# Mutating a nanobody against a PAAR repeat-containing protein

The target is a PAAR repeat-containing protein from Burkholderiaceae: MSRKFILKGDTTDHGGVVLEGIANSSFDGRELAYLGAPVFCAACKSPGVIVSDGGERTMTVMGKIVALEHDLCQCLCTPQPKLIASQATGTITG

The starting nanobody, numbered sequentially like the target, is: EVQLVESGGGLVQAGGSLRLFCAASGFSSGDPYDSWLRQAPGKRREWVALIYASGLIMYADSVKDRFTISRDNAKNTVSLQMNSLKPEDTAIYFCARLAEIYSGGIIRFIYYWGQGTQVTVSS

Predicted structure:
Amino acid sequence: MSRKFILKGDTTDHGGVVLEGIANSSFDGRELAYLGAPVFCAACKSPGVIVSDGGERTMTVMGKIVALEHDLCQCLCTPQPKLIASQATGTITG
Amino acid sequence: EVQLVESGGGLVQAGGSLRLFCAASGFSSGDPYDSWLRQAPGKRREWVALIYASGLIMYADSVKDRFTISRDNAKNTVSLQMNSLKPEDTAIYFCARLAEIYSGGIIRFIYYWGQGTQVTVSS
Repeated sequence: MSRKFILKGDTTDHGGVVLEGIANSSFDGRELAYLGAPVFCAACKSPGVIVSDGGERTMTVMGKIVALEHDLCQCLCTPQPKLIASQATGTITG
Repeated sequence: EVQLVESGGGLVQAGGSLRLFCAASGFSSGDPYDSWLRQAPGKRREWVALIYASGLIMYADSVKDRFTISRDNAKNTVSLQMNSLKPEDTAIYFCARLAEIYSGGIIRFIYYWGQGTQVTVSS
């Protein structure tokens, strides 16, 4: 099963925004997001970090693991917000 | 064995200053972010300030322009300079770090907390 890449500027289902991506990466003119990237969560008004939803990860770019749709935002919200991909063509299995 | 240990708390009059320190040990380099949070009696824990690995710094609106977070990577310490303290700043202050644990292509994120240091601001 395939999952869409998350990009800098993408949002969570609680209105969070991905603040940074992988330097020198690009998909649709925006940097790829990564596990560990900063997110600001508007719902709980706290900063957060992209964390894995627990699935296997095999793709890295510049030493960072690429973030995928439905990865989670570690912030003060319970349950953790889910990331929403803004694009539909860039995917990876796993 | 990873540890975070806070220090520098105490009693201070309103308008005063305190500097908190967080000593981290047992962590690998490159952690995503370090932060300060606080919990007042009867209230939920709230974030106060943080530094991302990228160097991005963010503050809660209630402390902006009064508190300054800094990090000394050589000493693996994080500090919080608190100026113009108000009674509403009274709380237990915690430092926290999100650590990445790598194993065979599997990554886990673990949030570590210190024991906390009490800050009390009298009116």

All structures and effects on binding here are computed, so they are plausible guesses and not measurements.

## Tyr52 to His and Phe109 to Ser

Does mutating the binder's Tyr52 to His and Phe109 to Ser leave binding unchanged? No, predicted binding goes down. Tyr52, in CDR2, lies against target Pro38, Pro47 and Val49 and hydrogen-bonds to the backbone of Val39 and Gly48. Phe109, in CDR3, covers target Leu35 and Val51. The variant cannot be placed reliably. Smaller, more polar side chains probably suit these hydrophobic surfaces poorly, though either mutation could be responsible.

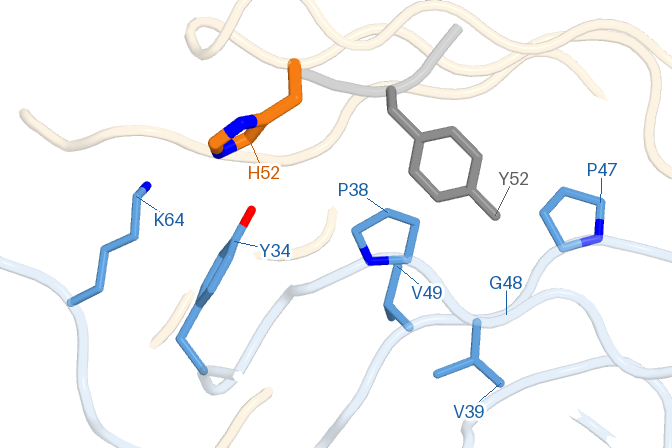
Tyr52 to His near target Pro38, Pro47 and Val49, with the old side chain gray, the new one orange and target residues blue. The close-ups each come from a single predicted structure, whose polar contacts are dashed; the discussion ignores those that don't recur across predictions.

## Phe109 to Tyr

Does Phe109 to Tyr weaken or strengthen binding? Neither; the prediction holds about steady. Tyrosine keeps a ring against target Leu35 and Val51, and its hydroxyl brings no evident benefit. The starting sequence remains the working design.

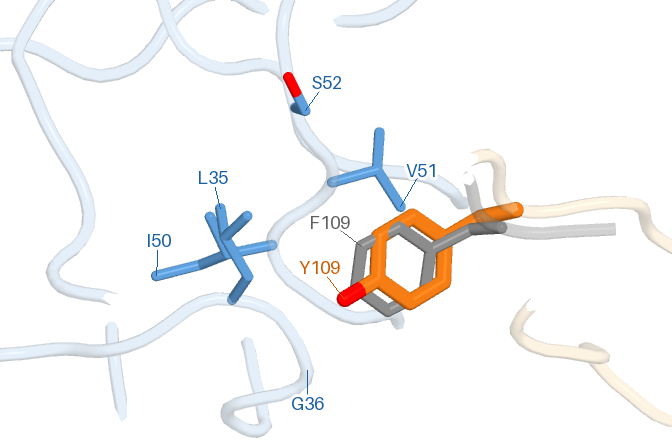
Phe109 to Tyr beside target Leu35 and Val51.

## Glu100 to Tyr and Phe109 to Leu

Which binds more strongly, the working design or a variant with Glu100 to Tyr and Phe109 to Leu? They are predicted to be about equivalent, and neither mutation is kept. Leu109 still reaches target Val51 but loses Leu35. Where Glu100, also in CDR3, has no steady contact, Tyr100 rests on that same Leu35 and hydrogen-bonds to its backbone, so a gain may be offsetting a loss.

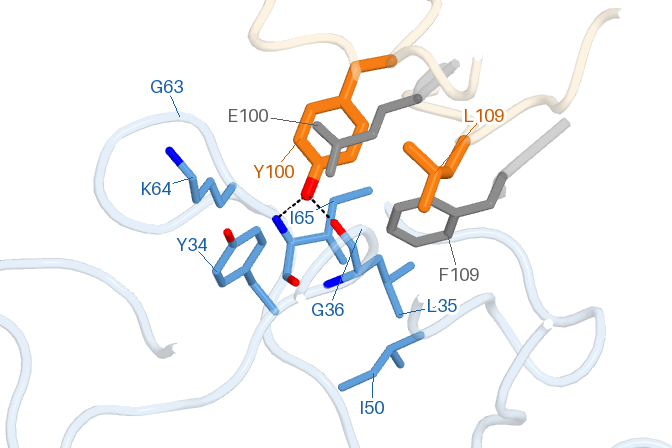
Glu100 to Tyr and Phe109 to Leu near target Leu35 and Gly36, with the old binder laid onto the new pose.

## Tyr33 to Ser

Would the Tyr33 to Ser variant bind better or worse than the working design? About the same, by prediction, and it is set aside. This CDR1 tyrosine leans on target Val49, while serine makes no lasting contact. The ring seems dispensable, perhaps because the binder's Tyr52 and Leu98 also cover that valine.

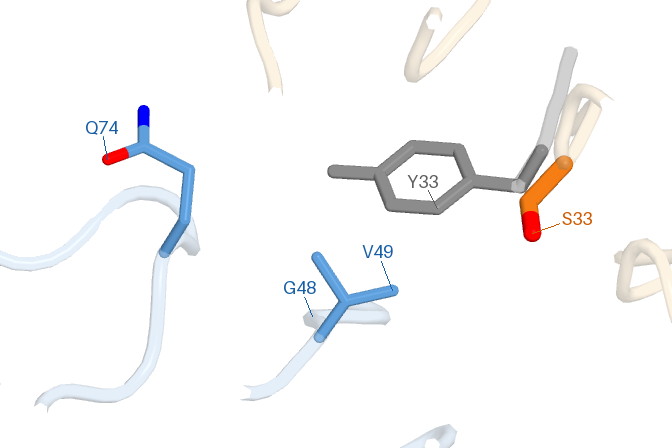
Tyr33 to Ser near target Val49 and Gln74.

## Leu98 to Asp

Would Leu98 to Asp be a gain or a loss for binding? A predicted loss. Leu98, in CDR3, sits against Val49 on a target strand, and with aspartate no dependable pose emerges. A likely reason is the cost of stripping water from a charged group beside a nonpolar side chain.

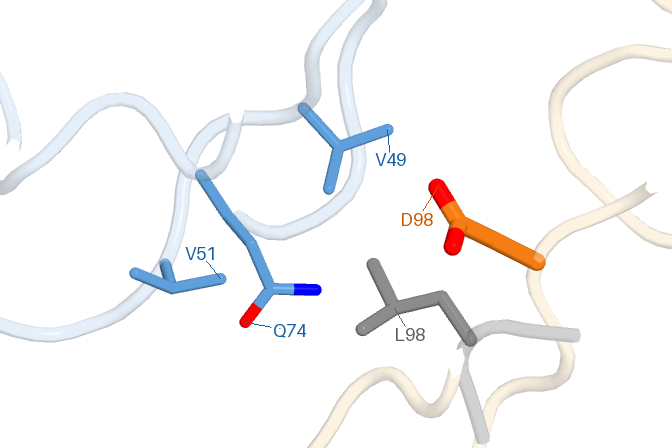
Leu98 to Asp near target Val49, Val51 and Gln74.

## Glu100 to Met

Is Glu100 to Met predicted to improve on the working design? Yes, and it is carried forward. Glutamate has no steady partner, and methionine only grazes target Leu35, while the binder's framework Trp47 loses touch with target Ser46. These contacts hardly explain the gain, though removing a charge near a hydrophobic patch may help.

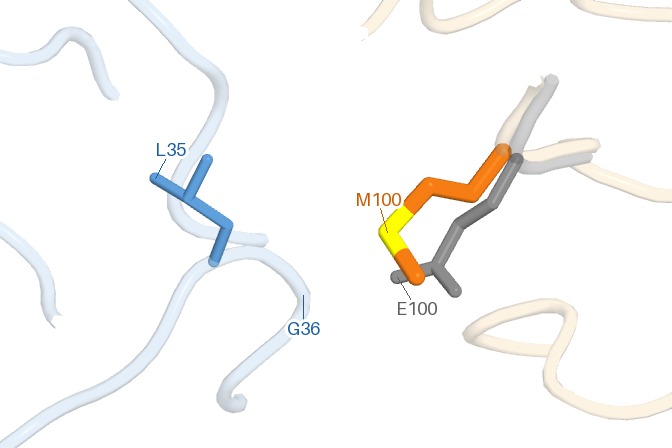
Glu100 to Met beside target Leu35 and Gly36.

## Ser54 to Asn and Ile106 to Val

Does binding stay the same with Ser54 to Asn and Ile106 to Val? No, it is computed to fall. In CDR2, Ser54's hydrogen bond to target Glu20 gives way to faint contact with Glu20 and Pro38. In CDR3, Ile106 rests on target Glu56, whereas the shorter valine merely brushes it and Gly54. New hydrogen bonds from binder Trp47 and Tyr52 to the target backbone apparently fail to compensate.

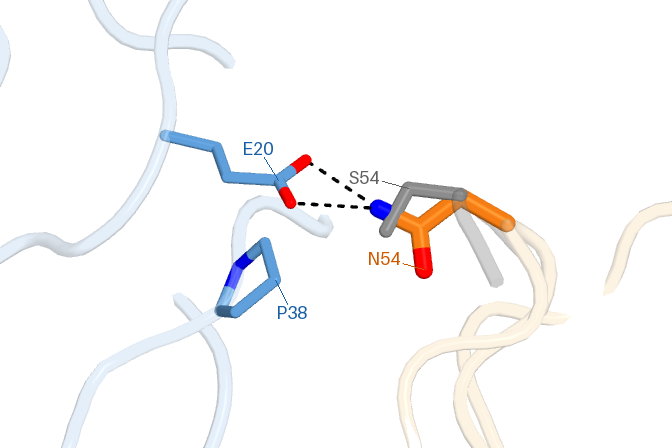
Ser54 to Asn beside target Glu20 and Pro38.

## Gly104 to Asn and Ile107 to Lys

Do Gly104 to Asn and Ile107 to Lys weaken or strengthen binding? They weaken it sharply in the prediction. Beforehand, Gly104 skims target Glu56, and Ile107 nestles among target Leu35, Arg57 and Ile65; afterward, the binder has no convincing placement. Lysine would bring positive charge beside an arginine and hydrophobic side chains, though losing glycine's flexibility in CDR3 could also matter.

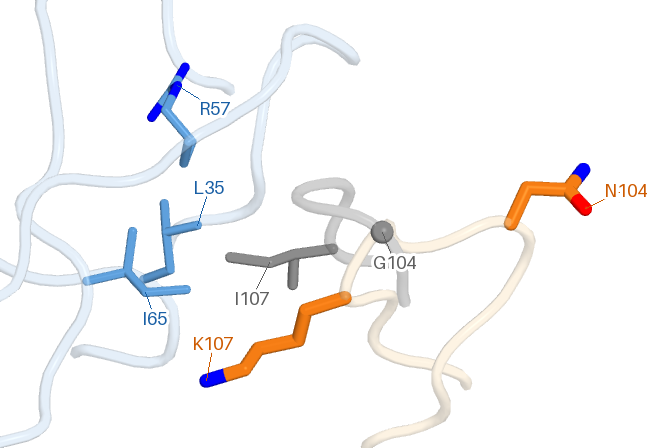
Gly104 to Asn and Ile107 to Lys, with target Leu35, Arg57 and Ile65.

## Met58 to Phe and Ile107 to Val

How does a variant with Met58 to Phe and Ile107 to Val rank against the working design? Its predicted binding is far stronger, and both mutations are kept. Phe58, in CDR2, retains methionine's contacts with target Phe40 and Pro47 and adds Leu19, while Val107 keeps isoleucine's partners. Binder Tyr52 also settles against target Pro47 and Gly48, and binder Met100 against target Leu35. The rigid ring may fill its hydrophobic patch better, but the trial cannot credit either mutation alone.

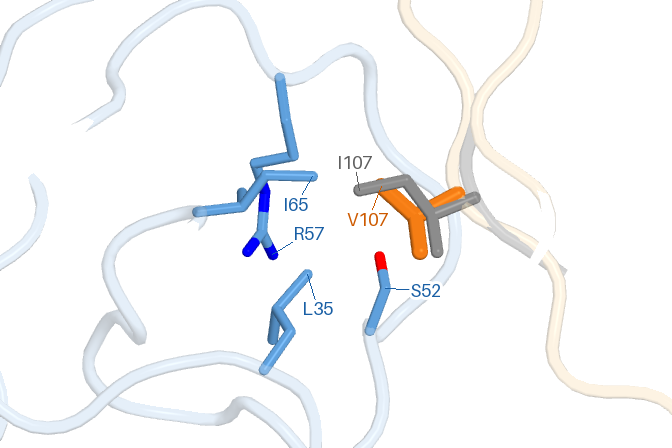
Ile107 to Val among target Leu35, Arg57 and Ile65.

## Ser54 to His

Would the Ser54 to His variant bind the target better or worse than the working design? Much worse, as modelled. Histidine preserves the hydrogen bond to target Glu20 and presses against that residue. Elsewhere some contacts form, but binder Pro32, Phe58 and Met100 lose their hold on target Gly36, Phe40 and Leu35, respectively. The bulkier side chain may be nudging the whole binder out of position.

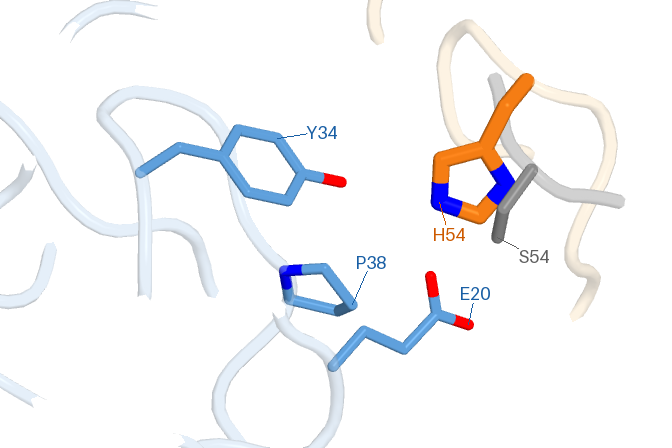
Ser54 to His near target Glu20, Tyr34 and Pro38.

## Tyr52 to Trp

Is Tyr52 to Trp a gain or a loss? The computed result is a loss. Tryptophan keeps target Pro38, Pro47 and the hydrogen bond to Gly48's backbone, but no longer fits snugly against Gly48 and Val49. Binder Phe58 loses target Leu19, while binder Leu56 gains target Glu20. The site seems to prefer tyrosine's shape to a larger ring.

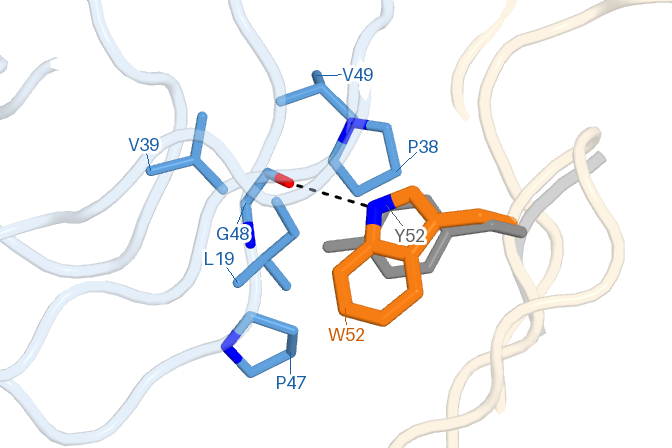
Tyr52 to Trp near target Pro38, Pro47, Gly48 and Val49.

## Phe109 to Leu

Is Phe109 to Leu, by itself, expected to improve the working design? No, it is a large step backward. Phenylalanine spans target Leu35, Gly36 and Val51, and leucine leaves the pose uncertain. Its earlier tolerance alongside Tyr100 suggests that the tyrosine compensates, although binder positions 58 and 107 also differ now.

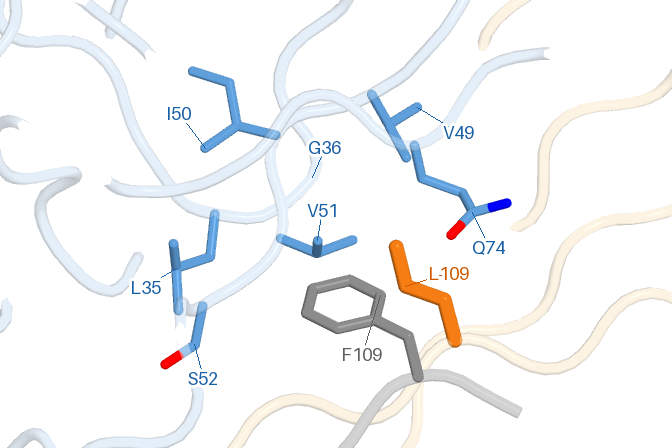
Phe109 to Leu near target Leu35, Gly36 and Val51.

## Ile106 to Ser

Does Ile106 to Ser leave binding unchanged? No, modelled binding drops. Isoleucine lies along target Glu56, and serine finds no stable contact. Even a charged residue offers carbon atoms to lean on, and serine is probably too small to use them.

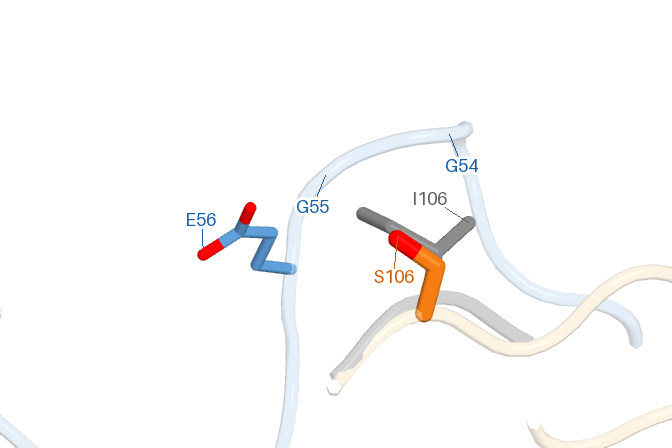
Ile106 to Ser near target Gly54, Gly55 and Glu56.

## Ile110 to Pro

Does Ile110 to Pro weaken or strengthen binding? It strengthens predicted binding and joins the working design. Neither residue makes steady contact with the target, though binder Leu98 now reaches target Gln74. Proline restricts the backbone and may hold CDR3 in a useful shape, but the contacts cannot establish that.

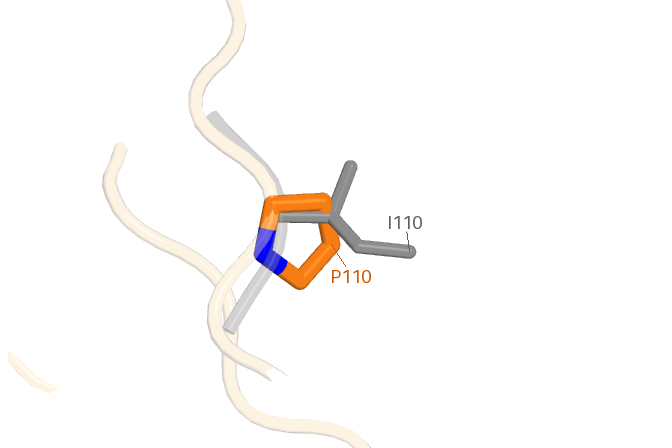
Ile110 to Pro, with no target residue close enough to be drawn.

## Pro32 to Val and Ser103 to Thr

Which binds more strongly, the working design or one with Pro32 to Val and Ser103 to Thr? The predictions look equivalent, so the working design stands. In CDR1, Val32 keeps proline's contact with target Gly36 and adds Val49. Neither serine nor threonine at binder position 103 engages the target steadily.

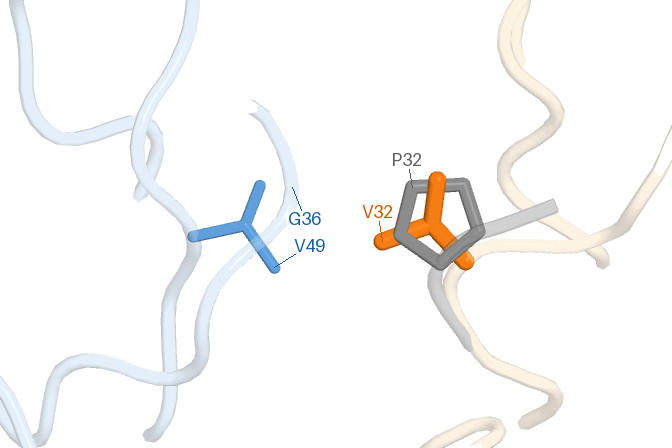
Pro32 to Val beside target Gly36 and Val49.

## Tyr52 to Val and Gly105 to Glu

Would a variant with Tyr52 to Val and Gly105 to Glu bind better or worse? Far worse, the prediction says, with no trustworthy pose. Valine lacks the reach of Tyr52 and its ability to hydrogen-bond to target Gly48. Gly105 makes a backbone-to-backbone hydrogen bond with target Arg57, in a geometry that glutamate might disturb. Either mutation could account for the loss.

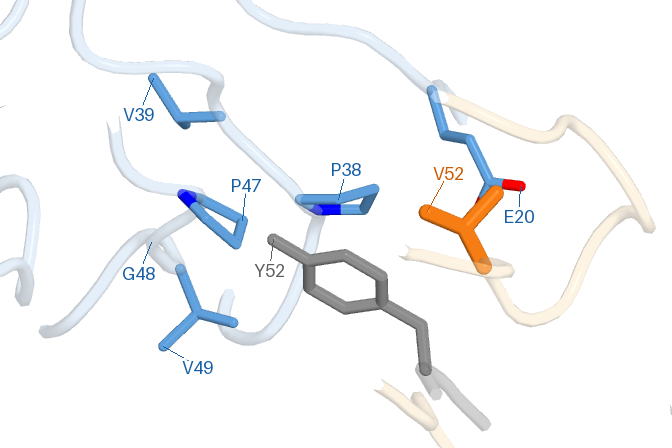
Tyr52 to Val near target Pro38, Pro47, Gly48 and Val49.

## Pro32 to Val

Would Pro32 to Val alone be a gain or a loss? Neither is predicted, and proline stays. Valine again touches target Gly36 and Val49, but binder Leu98 loses its own contact with Val49. The similar result with and without Ser103 to Thr suggests that mutation matters little too.

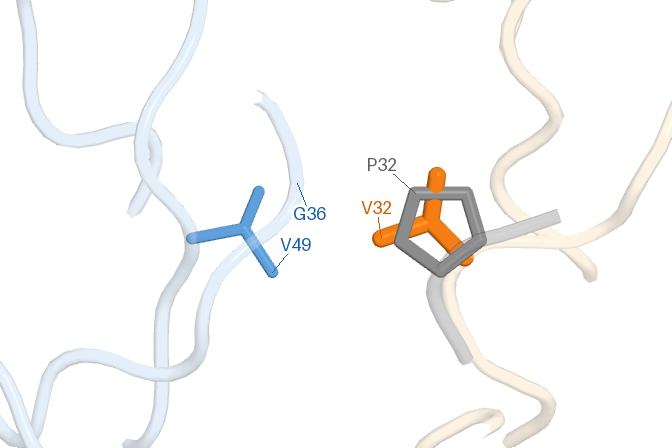
Pro32 to Val, with target Gly36 and Val49.

## Gly30 to Glu

Is Gly30 to Glu predicted to be an improvement? No, it is roughly equal and is not adopted. Glycine, in CDR1, has no steady contact, and glutamate only just reaches target Lys64. Opposite charges meeting so loosely probably gain little in water.

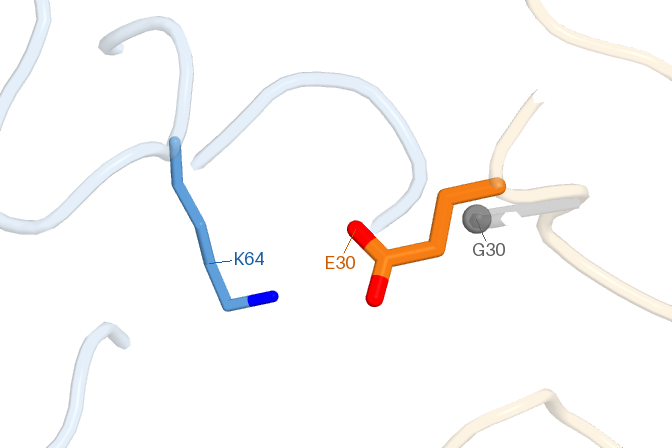
Gly30 to Glu near target Lys64.

## Glu100 to Met, Met58 to Phe, Ile107 to Val and Ile110 to Pro together

The best design carries these four mutations and is predicted to bind far better than the start, with a confidently modelled interface: EVQLVESGGGLVQAGGSLRLFCAASGFSSGDPYDSWLRQAPGKRREWVALIYASGLIFYADSVKDRFTISRDNAKNTVSLQMNSLKPEDTAIYFCARLAMIYSGGIVRFPYYWGQGTQVTVSS

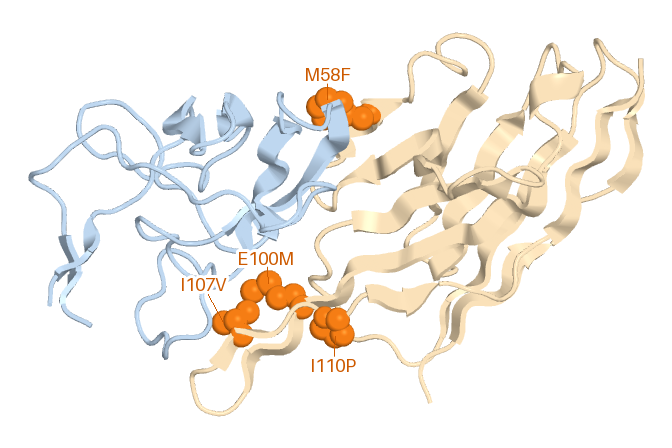
The final complex, with the target pale blue, the binder pale orange and side chains that differ from the start as orange spheres.

What, then, does this target want? The predictions favor close hydrophobic packing from CDR2 and CDR3, supported by hydrogen bonds. In CDR2, that means Tyr52 over target Pro38 and Pro47 through Val49, and a small hydrogen-bonding Ser54 beside target Glu20. Phe58, against target Leu19, Phe40 and Pro47, is favored together with Val107, against target Leu35 and Arg57.

Elsewhere in CDR3, they favor nonpolar Leu98 and Met100 at target Val49 and Leu35, Ile106 along target Glu56, an aromatic ring at 109 bridging target Leu35 and Val51, and proline at 110. The CDR1 positions tried are more forgiving.

The predictions argue against aspartate at binder position 98, tryptophan at 52, extra bulk at 54, and shrinking 106 or 109 on its own. Smaller residues at 52, lysine at 107 and replacements for Gly104 or Gly105 also look risky, though those warnings come only from paired mutations.